Substitutions in a Minibinder Against MoaE

The target is the molybdenum cofactor biosynthesis protein MoaE from Aphanocapsa feldmannii, possibly only one domain of it. MoaE is the large subunit of molybdopterin synthase, the enzyme that makes the dithiolene group of the cofactor.

Target sequence: MQPPSRLDLDLALCDRPFAPYPLLAQWSGGDWAAEAHFIGRMRGVGERGQDLQALEVEHYPGMTERMLEALAREEAARCGARRILLRHCVGQVAPGEAIVLLAVAAERRGQAIETCRRLLERLKHDAPFWKKEVGPAGQHWVRTNSGYEPSSGPLAPL

The binder is an 86-residue minibinder.

Starting design: MEDDLVEIEFISGGKKLKMKVLRAQAQRLKKFLKFMKKNENGSVEIEEEDDENSIKVKLKASAEFIEEFEKFLKKLAEKGFDFYII

Here is the predicted structure of the unmutated complex.
């Protein structure tokens, strides 16, 4: 039996600021019992403690969306997700603004949580985003996307 | 600056585009190109040769794709994403 090919995928790149909670309110609910949500926001302070004014996000138009769709469908098939809402910024993002919104709905909590976790890792490593932090101290390319660092001290213990 | 810059060379037909980029940028470009190869059904062919200080990527693709890809790389360089055309 082939895996279900039906995934309710609502995916878009945002070249203007977007508000995660209204999007979630419109998307959330329905037929699936479990949801997992993640919101990534731009930091106001860079890795060296410097103030930041913007994050610039560049991408390859057209192909970025196709890559993100492929990643989402692969992880949904692997983990059993039934609905995905994905928004990712492109262009300039100000401190406190959303960079990414990911919501996953599934029959069971493990499916929703695992799809969400895995897709975020795929976005970090495989998505064709080039990010640059801009501030009074200058411009710096972001070598790695923001993410959970298990050995990062107080923020790691759960 | 102890940035890990590498030389990456894109070769298509008789044309070459050489750049110095951060290693992480080079790896991201390679992943992007591998996705293009997988999803374009033979319209983009890629051959890679890597060593410690340089990466060579042979591209076999339409002239249109090569032109658009070069424009994209030049855009990244012009916008200060630490792409340096040689």
């Amino acid at each position: 039996m082939q895996p279900p090919s039906r995934l309710d995928l609502d995916l878009a790149l945002c070249d203007r600021p977007f508000a995660p909670y209204p999007l979630l309110a419109q998307w959330s609910g329905g037929d699936w019992a479990a949801e997992a949500h993640f919101i990534g926001r731009m930091r106001g302070v860079g890795e060296r403690g410097q103030d930041l004014q913007a994050l610039e996000v560049e991408h390859y138009p057209g192909m970025t969306e196709r890559m993100l769709e492929a990643l989402a469908r692969e992880e949904a098939a692997r983990c059993g997700a039934r609905r995905i809402l994905l928004r990712h910024c492109v262009g300039q993002v100000a401190p406190g603004e959303a960079i990414v919104l990911l919501a996953v709905a599934a029959e069971r909590r493990g499916q929703a949580i695992e799809t969400c976790r895995r897709l975020l890792e795929r976005l970090k490593h495989d998505a064709p985003f080039w990010k640059k932090e801009v501030g009074p101290a200058g411009q710096h390319w972001v070598r790695t996307n923001s993410g959970y660092e298990p050995s990062s001290g107080p923020l790691a213990p759960l | 600056m102890e940035d890990d810059l590498v030389e990456i060379e894109f070769i298509s037909g008789g044309k070459k585009l050489k750049m110095k980029v951060l290693r992480a940028q080079a790896q991201r470009l390679k992943k992007f190109l591998k996705f293009m190869k997988k999803n374009e059904n033979g319209s983009v062919e890629i051959e890679e040769e890597d060593d410690e200080n340089s990466i060579k990527v042979k591209l076999k693709a339409s002239a249109e794709f090569i032109e658009e890809f070069e424009k994209f790389l030049k855009k990244l360089a012009e916008k200060g994403f630490d792409f340096y055309i040689i």

The starting design laid two helices and the end of its chain across the target. In helix 1, Phe35 sat among the target's Met63, Arg66, Met67 and Ala70, while Phe32 touched Tyr60 and Met63. Nearer the start of that helix, Gln25, Arg28 and Leu29 lay along the target's Trp130. In helix 2, Lys75 and Lys79 formed salt bridges with the target's Glu58, with Leu76 between them against Glu58 and Trp130. Phe81, in the loop after helix 2, covered Trp130 and its strand neighbors.

All structures here are computed, and each reported effect rests on how a structure prediction model scored the interface; nothing was measured. The parent sequence below is the best design so far, and each variant was compared with it.

1. In silico, Q25F should lower affinity for the target, so the parent sequence stood. Residue 25 is in helix 1. Gln25 hydrogen-bonded to the target's Trp130 and Trp141 and lay against Trp141. Phe25 touched only Trp130. A likely reason is that phenylalanine has no polar group with which to replace the lost hydrogen bonds.

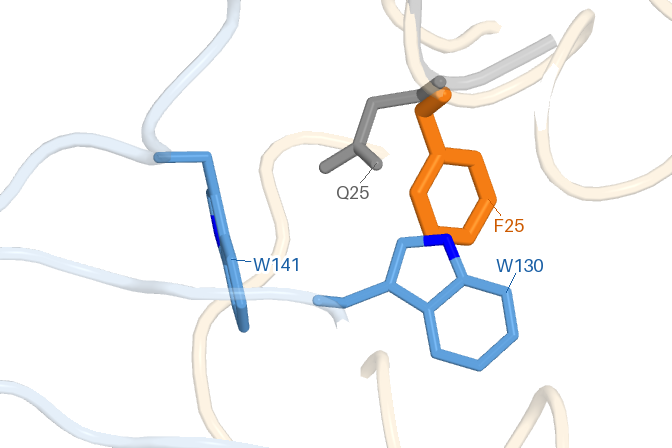
Close-up of Q25F, with the old side chain in gray, the new one in orange and the target's Trp130 and Trp141 in blue. Only one of the repeated predictions is pictured each time, with dashes for its possible hydrogen bonds; the text goes by what most predictions agree on, which may be fewer bonds.

2. All told, the L29M variant is predicted to bind the target about as strongly as the parent sequence, which was kept. Leu29, one helical turn beyond residue 25, rested on the target's Trp130, and Met29 did the same. Both side chains are greasy and similar in size, which probably explains the small effect.

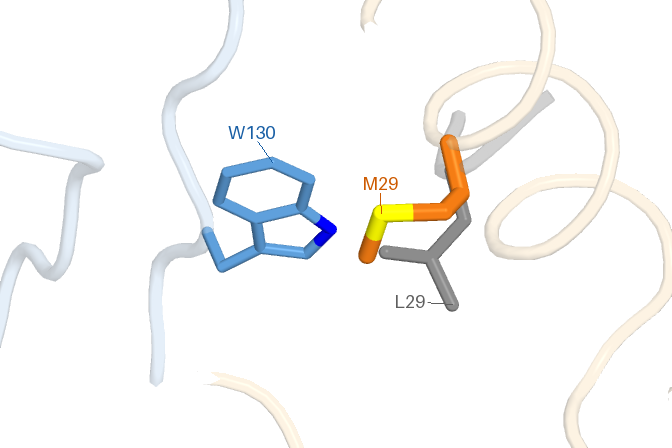
Close-up of L29M beside the target's Trp130.

3. In simulations of the complex with the target, the R28I variant is predicted to bind about as favorably as the parent sequence, and it was not carried forward. In helix 1, the Arg28 side chain hydrogen-bonded to the backbone of the target's Lys124 and Ala127 and also lay on Trp130. Ile28 kept only the Trp130 contact. The lost hydrogen bonds may therefore have contributed little overall.

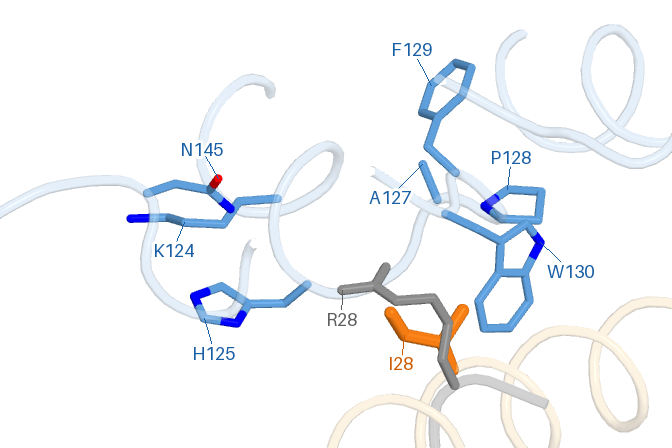
Close-up of R28I, with the target's Lys124, His125, Ala127, Pro128, Phe129, Trp130 and Asn145.

4. D3N, compared with the parent sequence, is predicted to leave affinity for the target roughly unchanged, and the parent sequence stayed in place. Asp3, in a loop near the start of the binder, formed a salt bridge with the target's Arg143. Asn3 has no charge and held no steady contact. The model seems to give this salt bridge little weight.

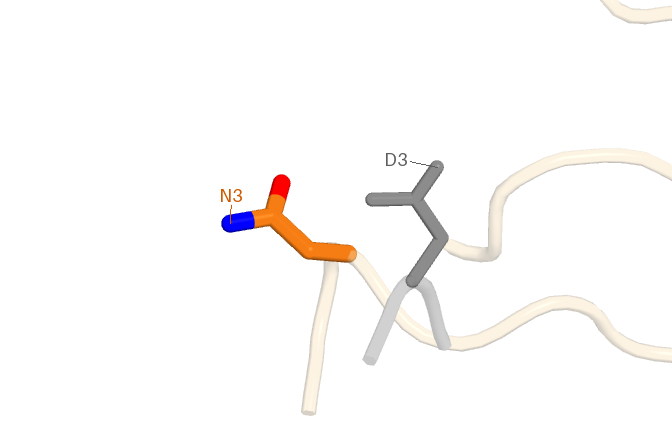
Close-up of D3N, with the old binder laid onto the new pose; no target residue is close enough to be drawn.

5. In silico, K75P should lower affinity for the target, and the substitution was dropped. Lys75 sat in helix 2, in contact with the target's Glu58 and joined to it by a salt bridge. Pro75 still touched Glu58 but had no charge to pair with it. Proline also fits poorly within a helix, so the loss may reflect both the missing charge and a strained helix.

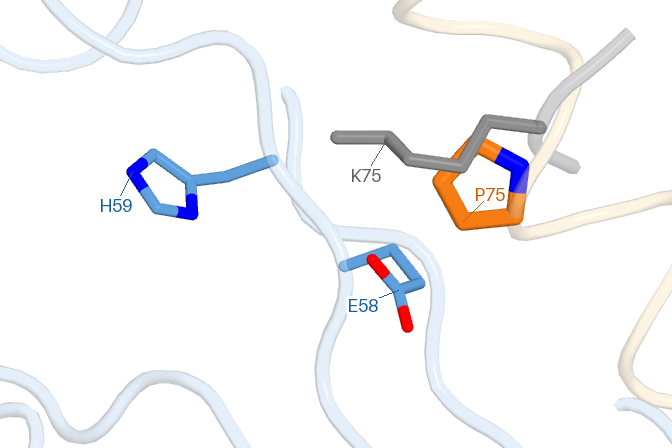
Close-up of K75P, with the target's Glu58 and His59.

6. All told, the R28Y variant is predicted to bind the target more weakly, so Arg28 remained. Tyr28 kept a side-chain hydrogen bond to the backbone of the target's Ala127 and touched Asp126, Pro128 and Trp130, which is more contact than Arg28 made by packing. The contacts therefore do not explain the drop. One possibility is that a bulky ring fits less comfortably here than the slimmer chains of arginine or isoleucine.

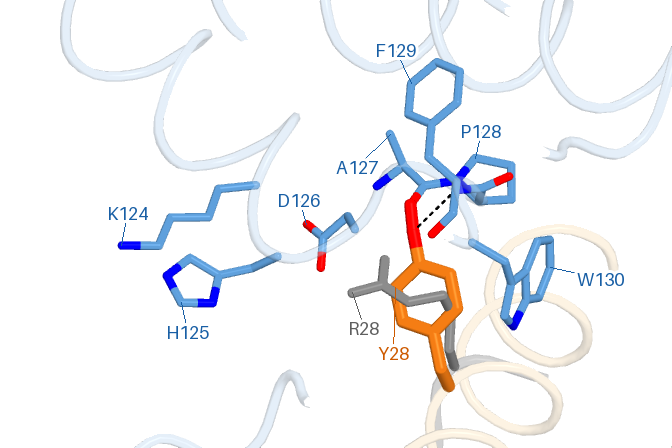
Close-up of R28Y, with the target's Lys124, His125, Asp126, Ala127, Pro128, Phe129 and Trp130.

7. In simulations of the complex with the target, the D82E variant is predicted to bind about as favorably as the parent sequence, which was left unchanged. Asp82 lies in the loop leading to strand 5 and only grazed the target's Trp141. Glu82 did likewise. Glutamate has the same charge and is only slightly longer, so a small effect is unsurprising.

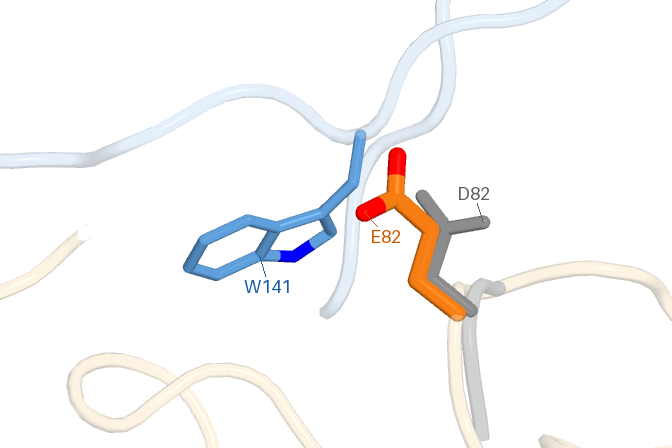
Close-up of D82E beside the target's Trp141.

8. L76H with D82N, compared with the parent sequence, is predicted to reduce affinity for the target by a wide margin, and neither substitution was kept. In helix 2, Leu76 had nestled against the target's Glu58 and Trp130, while Asp82 was at the edge of Trp141. The model could not place the variant reliably, so its contacts cannot be read. Putting a polar histidine in a greasy spot is a plausible cause, but the two substitutions were made together and neither can be blamed alone.

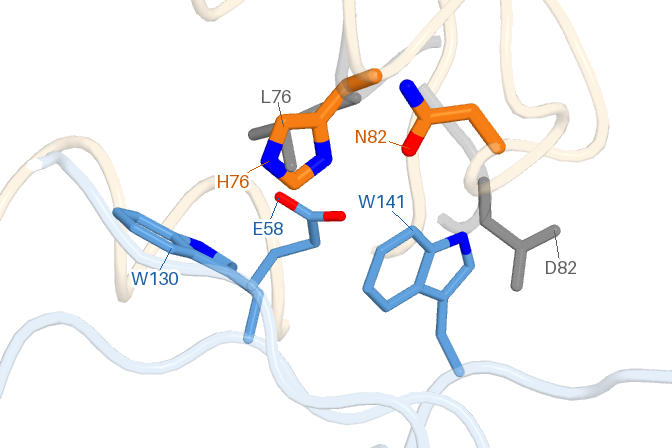
Close-up of L76H and D82N, with the target's Glu58, Trp130 and Trp141.

9. In silico, R28K with F32L should raise affinity for the target, and both substitutions entered the parent sequence. Both positions are in helix 1. The Arg28 side chain had hydrogen-bonded to the backbone of the target's Lys124 and Ala127; the Lys28 side chain bonded instead to the backbone of Phe129 and stayed on Trp130. Phe32 had touched Tyr60, Met63 and Pro128, whereas Leu32 kept only Tyr60. The salt bridge from Asp3 to Arg143 also disappeared. The contact list, if anything, shrank, so it does not account for the gain, and the pair cannot be credited separately.

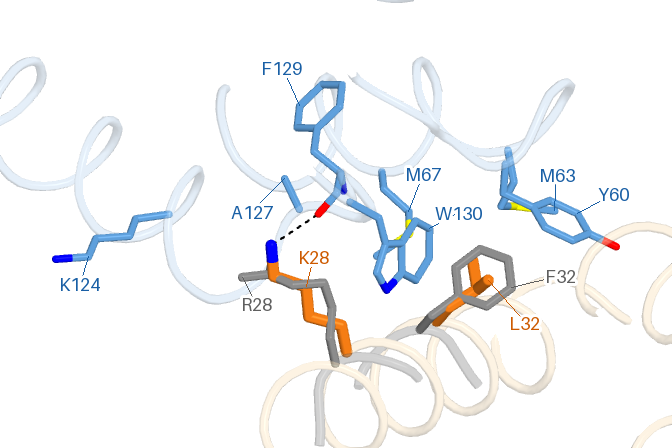
Close-up of R28K and F32L, with the target's Tyr60, Met63, Met67, Lys124, Ala127, Phe129 and Trp130.

10. All told, the Q25N variant is predicted to bind the target more strongly, and Asn25 joined the parent sequence. By this stage the Gln25 side chain hydrogen-bonded only to the target's Trp130. In the variant, the bond to Trp130 came from the backbone of residue 25, and the Asn25 side chain lay against the same tryptophan. The shorter polar side chain may simply fit more closely beside Trp130.

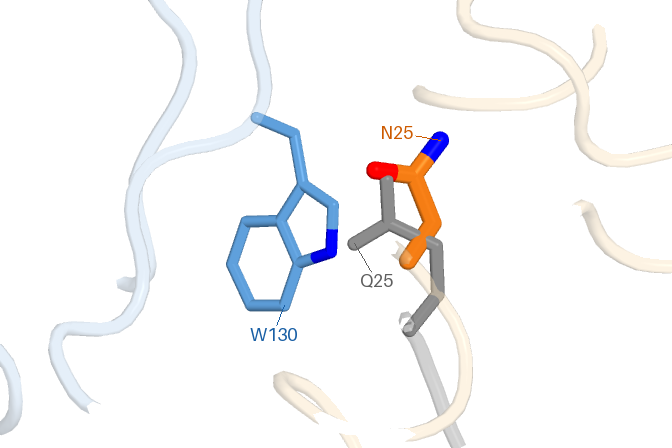
Close-up of Q25N beside the target's Trp130.

11. In simulations of the complex with the target, the L32E variant is predicted to bind less favorably than the parent sequence, so Leu32 stayed. Leu32 now touched the target's Tyr60, Met63 and Met67. Glu32 gave up Tyr60 and Met67, touched Met63, Pro128 and Trp130, and hydrogen-bonded to Trp130 as the whole pose shifted. The new bond evidently did not compensate, perhaps because a negative charge is poorly suited to a surface lined with methionines.

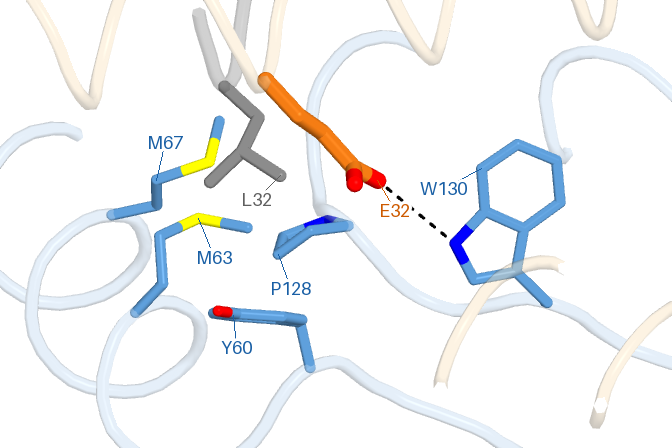
Close-up of L32E, with the target's Tyr60, Met63, Met67, Pro128 and Trp130.

12. Y84K, compared with the parent sequence, is predicted to preserve affinity for the target, near enough, and Tyr84 was retained. Tyr84 is in strand 5, near the end of the binder, where it made only marginal contact with the target's Tyr148. Lys84 had no steady contact, and the pose moved somewhat. With so little contact to lose, a small effect is reasonable.

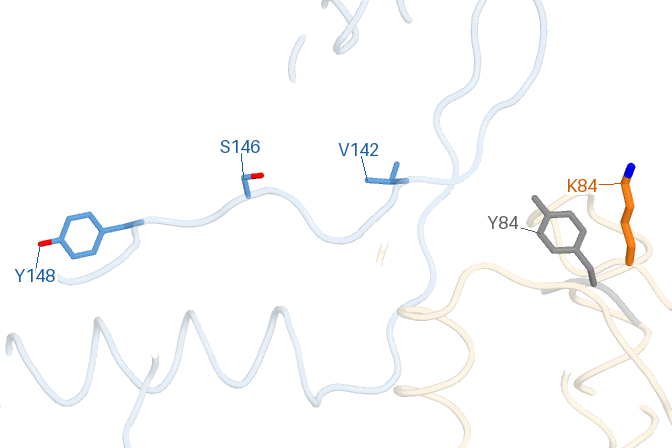
Close-up of Y84K, with the target's Val142, Ser146 and Tyr148.

13. In silico, F81Q should not alter affinity for the target appreciably, and the parent sequence kept its phenylalanine. Phe81, in the loop after helix 2, spread over the target's Glu56, Glu58, Trp130, Lys131 and Lys132. In a shifted pose, Gln81 lost all of these. Its side chain hydrogen-bonded to His140 instead, and its backbone to Trp141. The new polar contacts may have offset the lost packing.

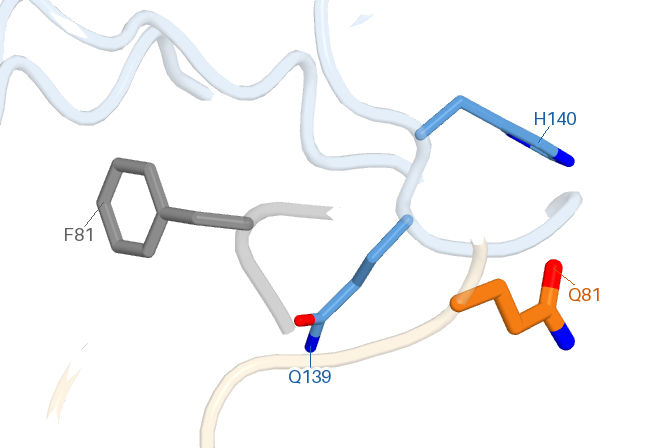
Close-up of F81Q, with the old binder laid onto the new pose and the target's Gln139 and His140 drawn.

14. All told, the K31R variant is predicted to bind the target about as well as the parent sequence, which kept Lys31. From helix 1, Lys31 formed a salt bridge with the target's Asp126. Arg31 preserved that pairing and added a side-chain hydrogen bond to the backbone of His125. Both residues are positively charged, which probably matters more here than the extra bond.

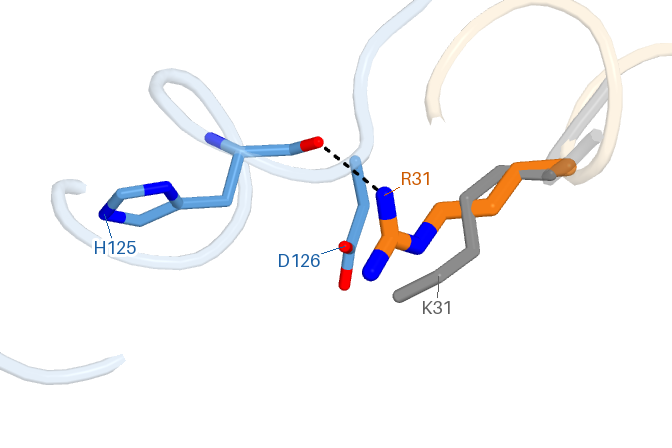
Close-up of K31R, with the target's His125 and Asp126.

15. In simulations of the complex with the target, the F35Y variant is predicted to bind less favorably than the parent sequence, and Phe35 was retained. Phe35 sat in helix 1 against the target's Met63, Arg66, Met67 and Ala70. Tyr35 lost Ala70, and the pose shifted. Tyrosine is phenylalanine with an added hydroxyl, and that polar group may be unwelcome in so greasy a patch.

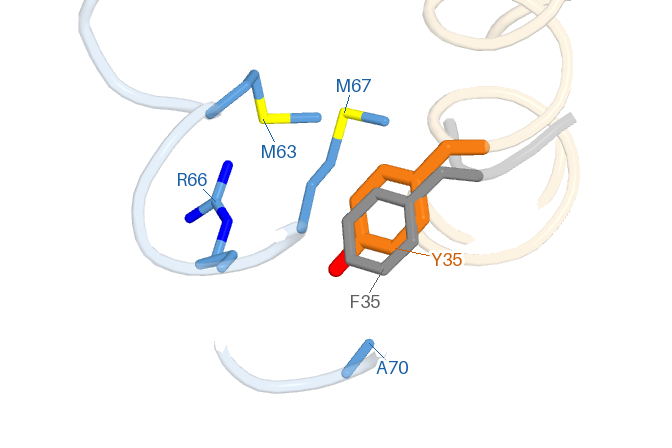
Close-up of F35Y, with the target's Met63, Arg66, Met67 and Ala70.

16. L29V, compared with the parent sequence, is predicted to enhance affinity for the target, and Val29 was carried forward. Leu29 had rested on the target's Trp130, and Val29 did too. Elsewhere, the binder's Leu22 came into contact with the target's Arg143. The direct contacts barely distinguish the two residues, though the smaller valine may fit more neatly against the tryptophan.

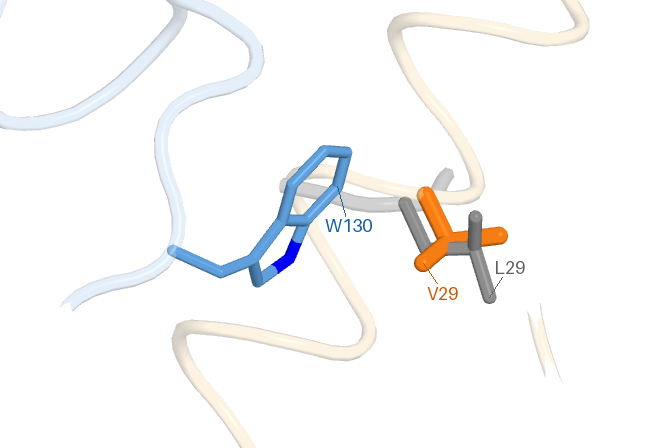
Close-up of L29V beside the target's Trp130.

17. In silico, K75R with K79F should lower affinity for the target sharply, and both substitutions were rejected. Both sites are in helix 2, where each lysine paired with the target's Glu58. Arg75 kept its salt bridge and added a side-chain hydrogen bond to the backbone of His59. Phe79 lost its salt bridge, although its backbone still bonded to Lys132. The pose shifted as well. Loss of the charge at 79 is a reasonable suspect, but the pair was not tested apart.

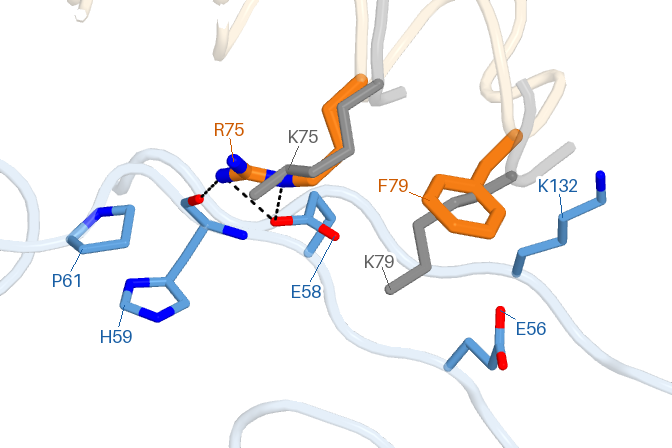
Close-up of K75R and K79F, with the target's Glu56, Glu58, His59, Pro61 and Lys132.

The best design overall was the parent sequence as it stood with Val29 in place. It differs from the start by Q25N, R28K, L29V and F32L, and is predicted to bind far more strongly than the starting design.

Final design: MEDDLVEIEFISGGKKLKMKVLRANAQKVKKLLKFMKKNENGSVEIEEEDDENSIKVKLKASAEFIEEFEKFLKKLAEKGFDFYII

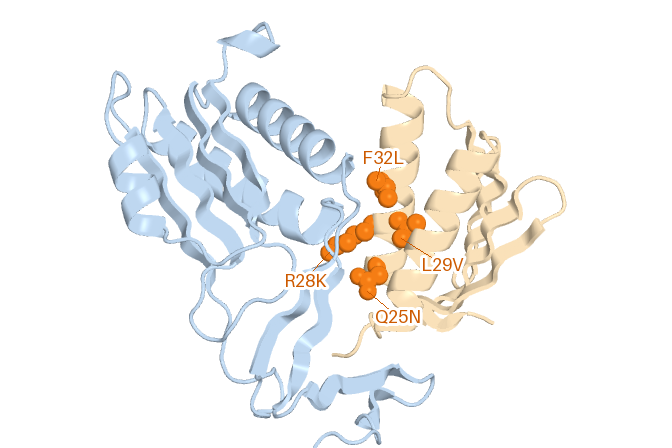
The whole final complex, with the target in pale blue, the binder in pale orange and the side chains that differ from the start as orange spheres.

What this target wants from a binder, as far as the predictions go, is a helix with two characters. Where helix 1 crosses the target's Trp130, they favor a small polar residue at 25 (asparagine over glutamine, with phenylalanine worse) and a compact greasy one at 29 (valine over leucine, with methionine about equal to leucine). Position 28 accepted arginine or isoleucine about equally, while tyrosine was worse. Lysine there came with a gain, but only alongside F32L.

Farther along, the patch formed by the target's Tyr60, Met63, Met67 and Ala70 calls for greasy side chains. Phenylalanine was preferred to tyrosine at 35, and leucine to glutamate at 32. Whether leucine surpasses the original phenylalanine at 32 remains unsettled, because R28K arrived with it.

In helix 2, the target's Glu58 faces Lys75 and Lys79, so positive charge is the sensible choice at both. Proline at 75 was unfavorable. Leu76, between them, is best left greasy, though the evidence against histidine there and against phenylalanine at 79 comes only from paired substitutions.

Other positions look more forgiving. The single substitutions D3N, K31R, F81Q, D82E and Y84K all left predicted affinity about the same, so a visible contact is not always an important one. The predictions favor keeping the Trp130 and methionine contacts well fitted, keeping positive charge opposite Glu58, and avoiding bulky rings at 25 and 28, an acid at 32 and a helix breaker at 75.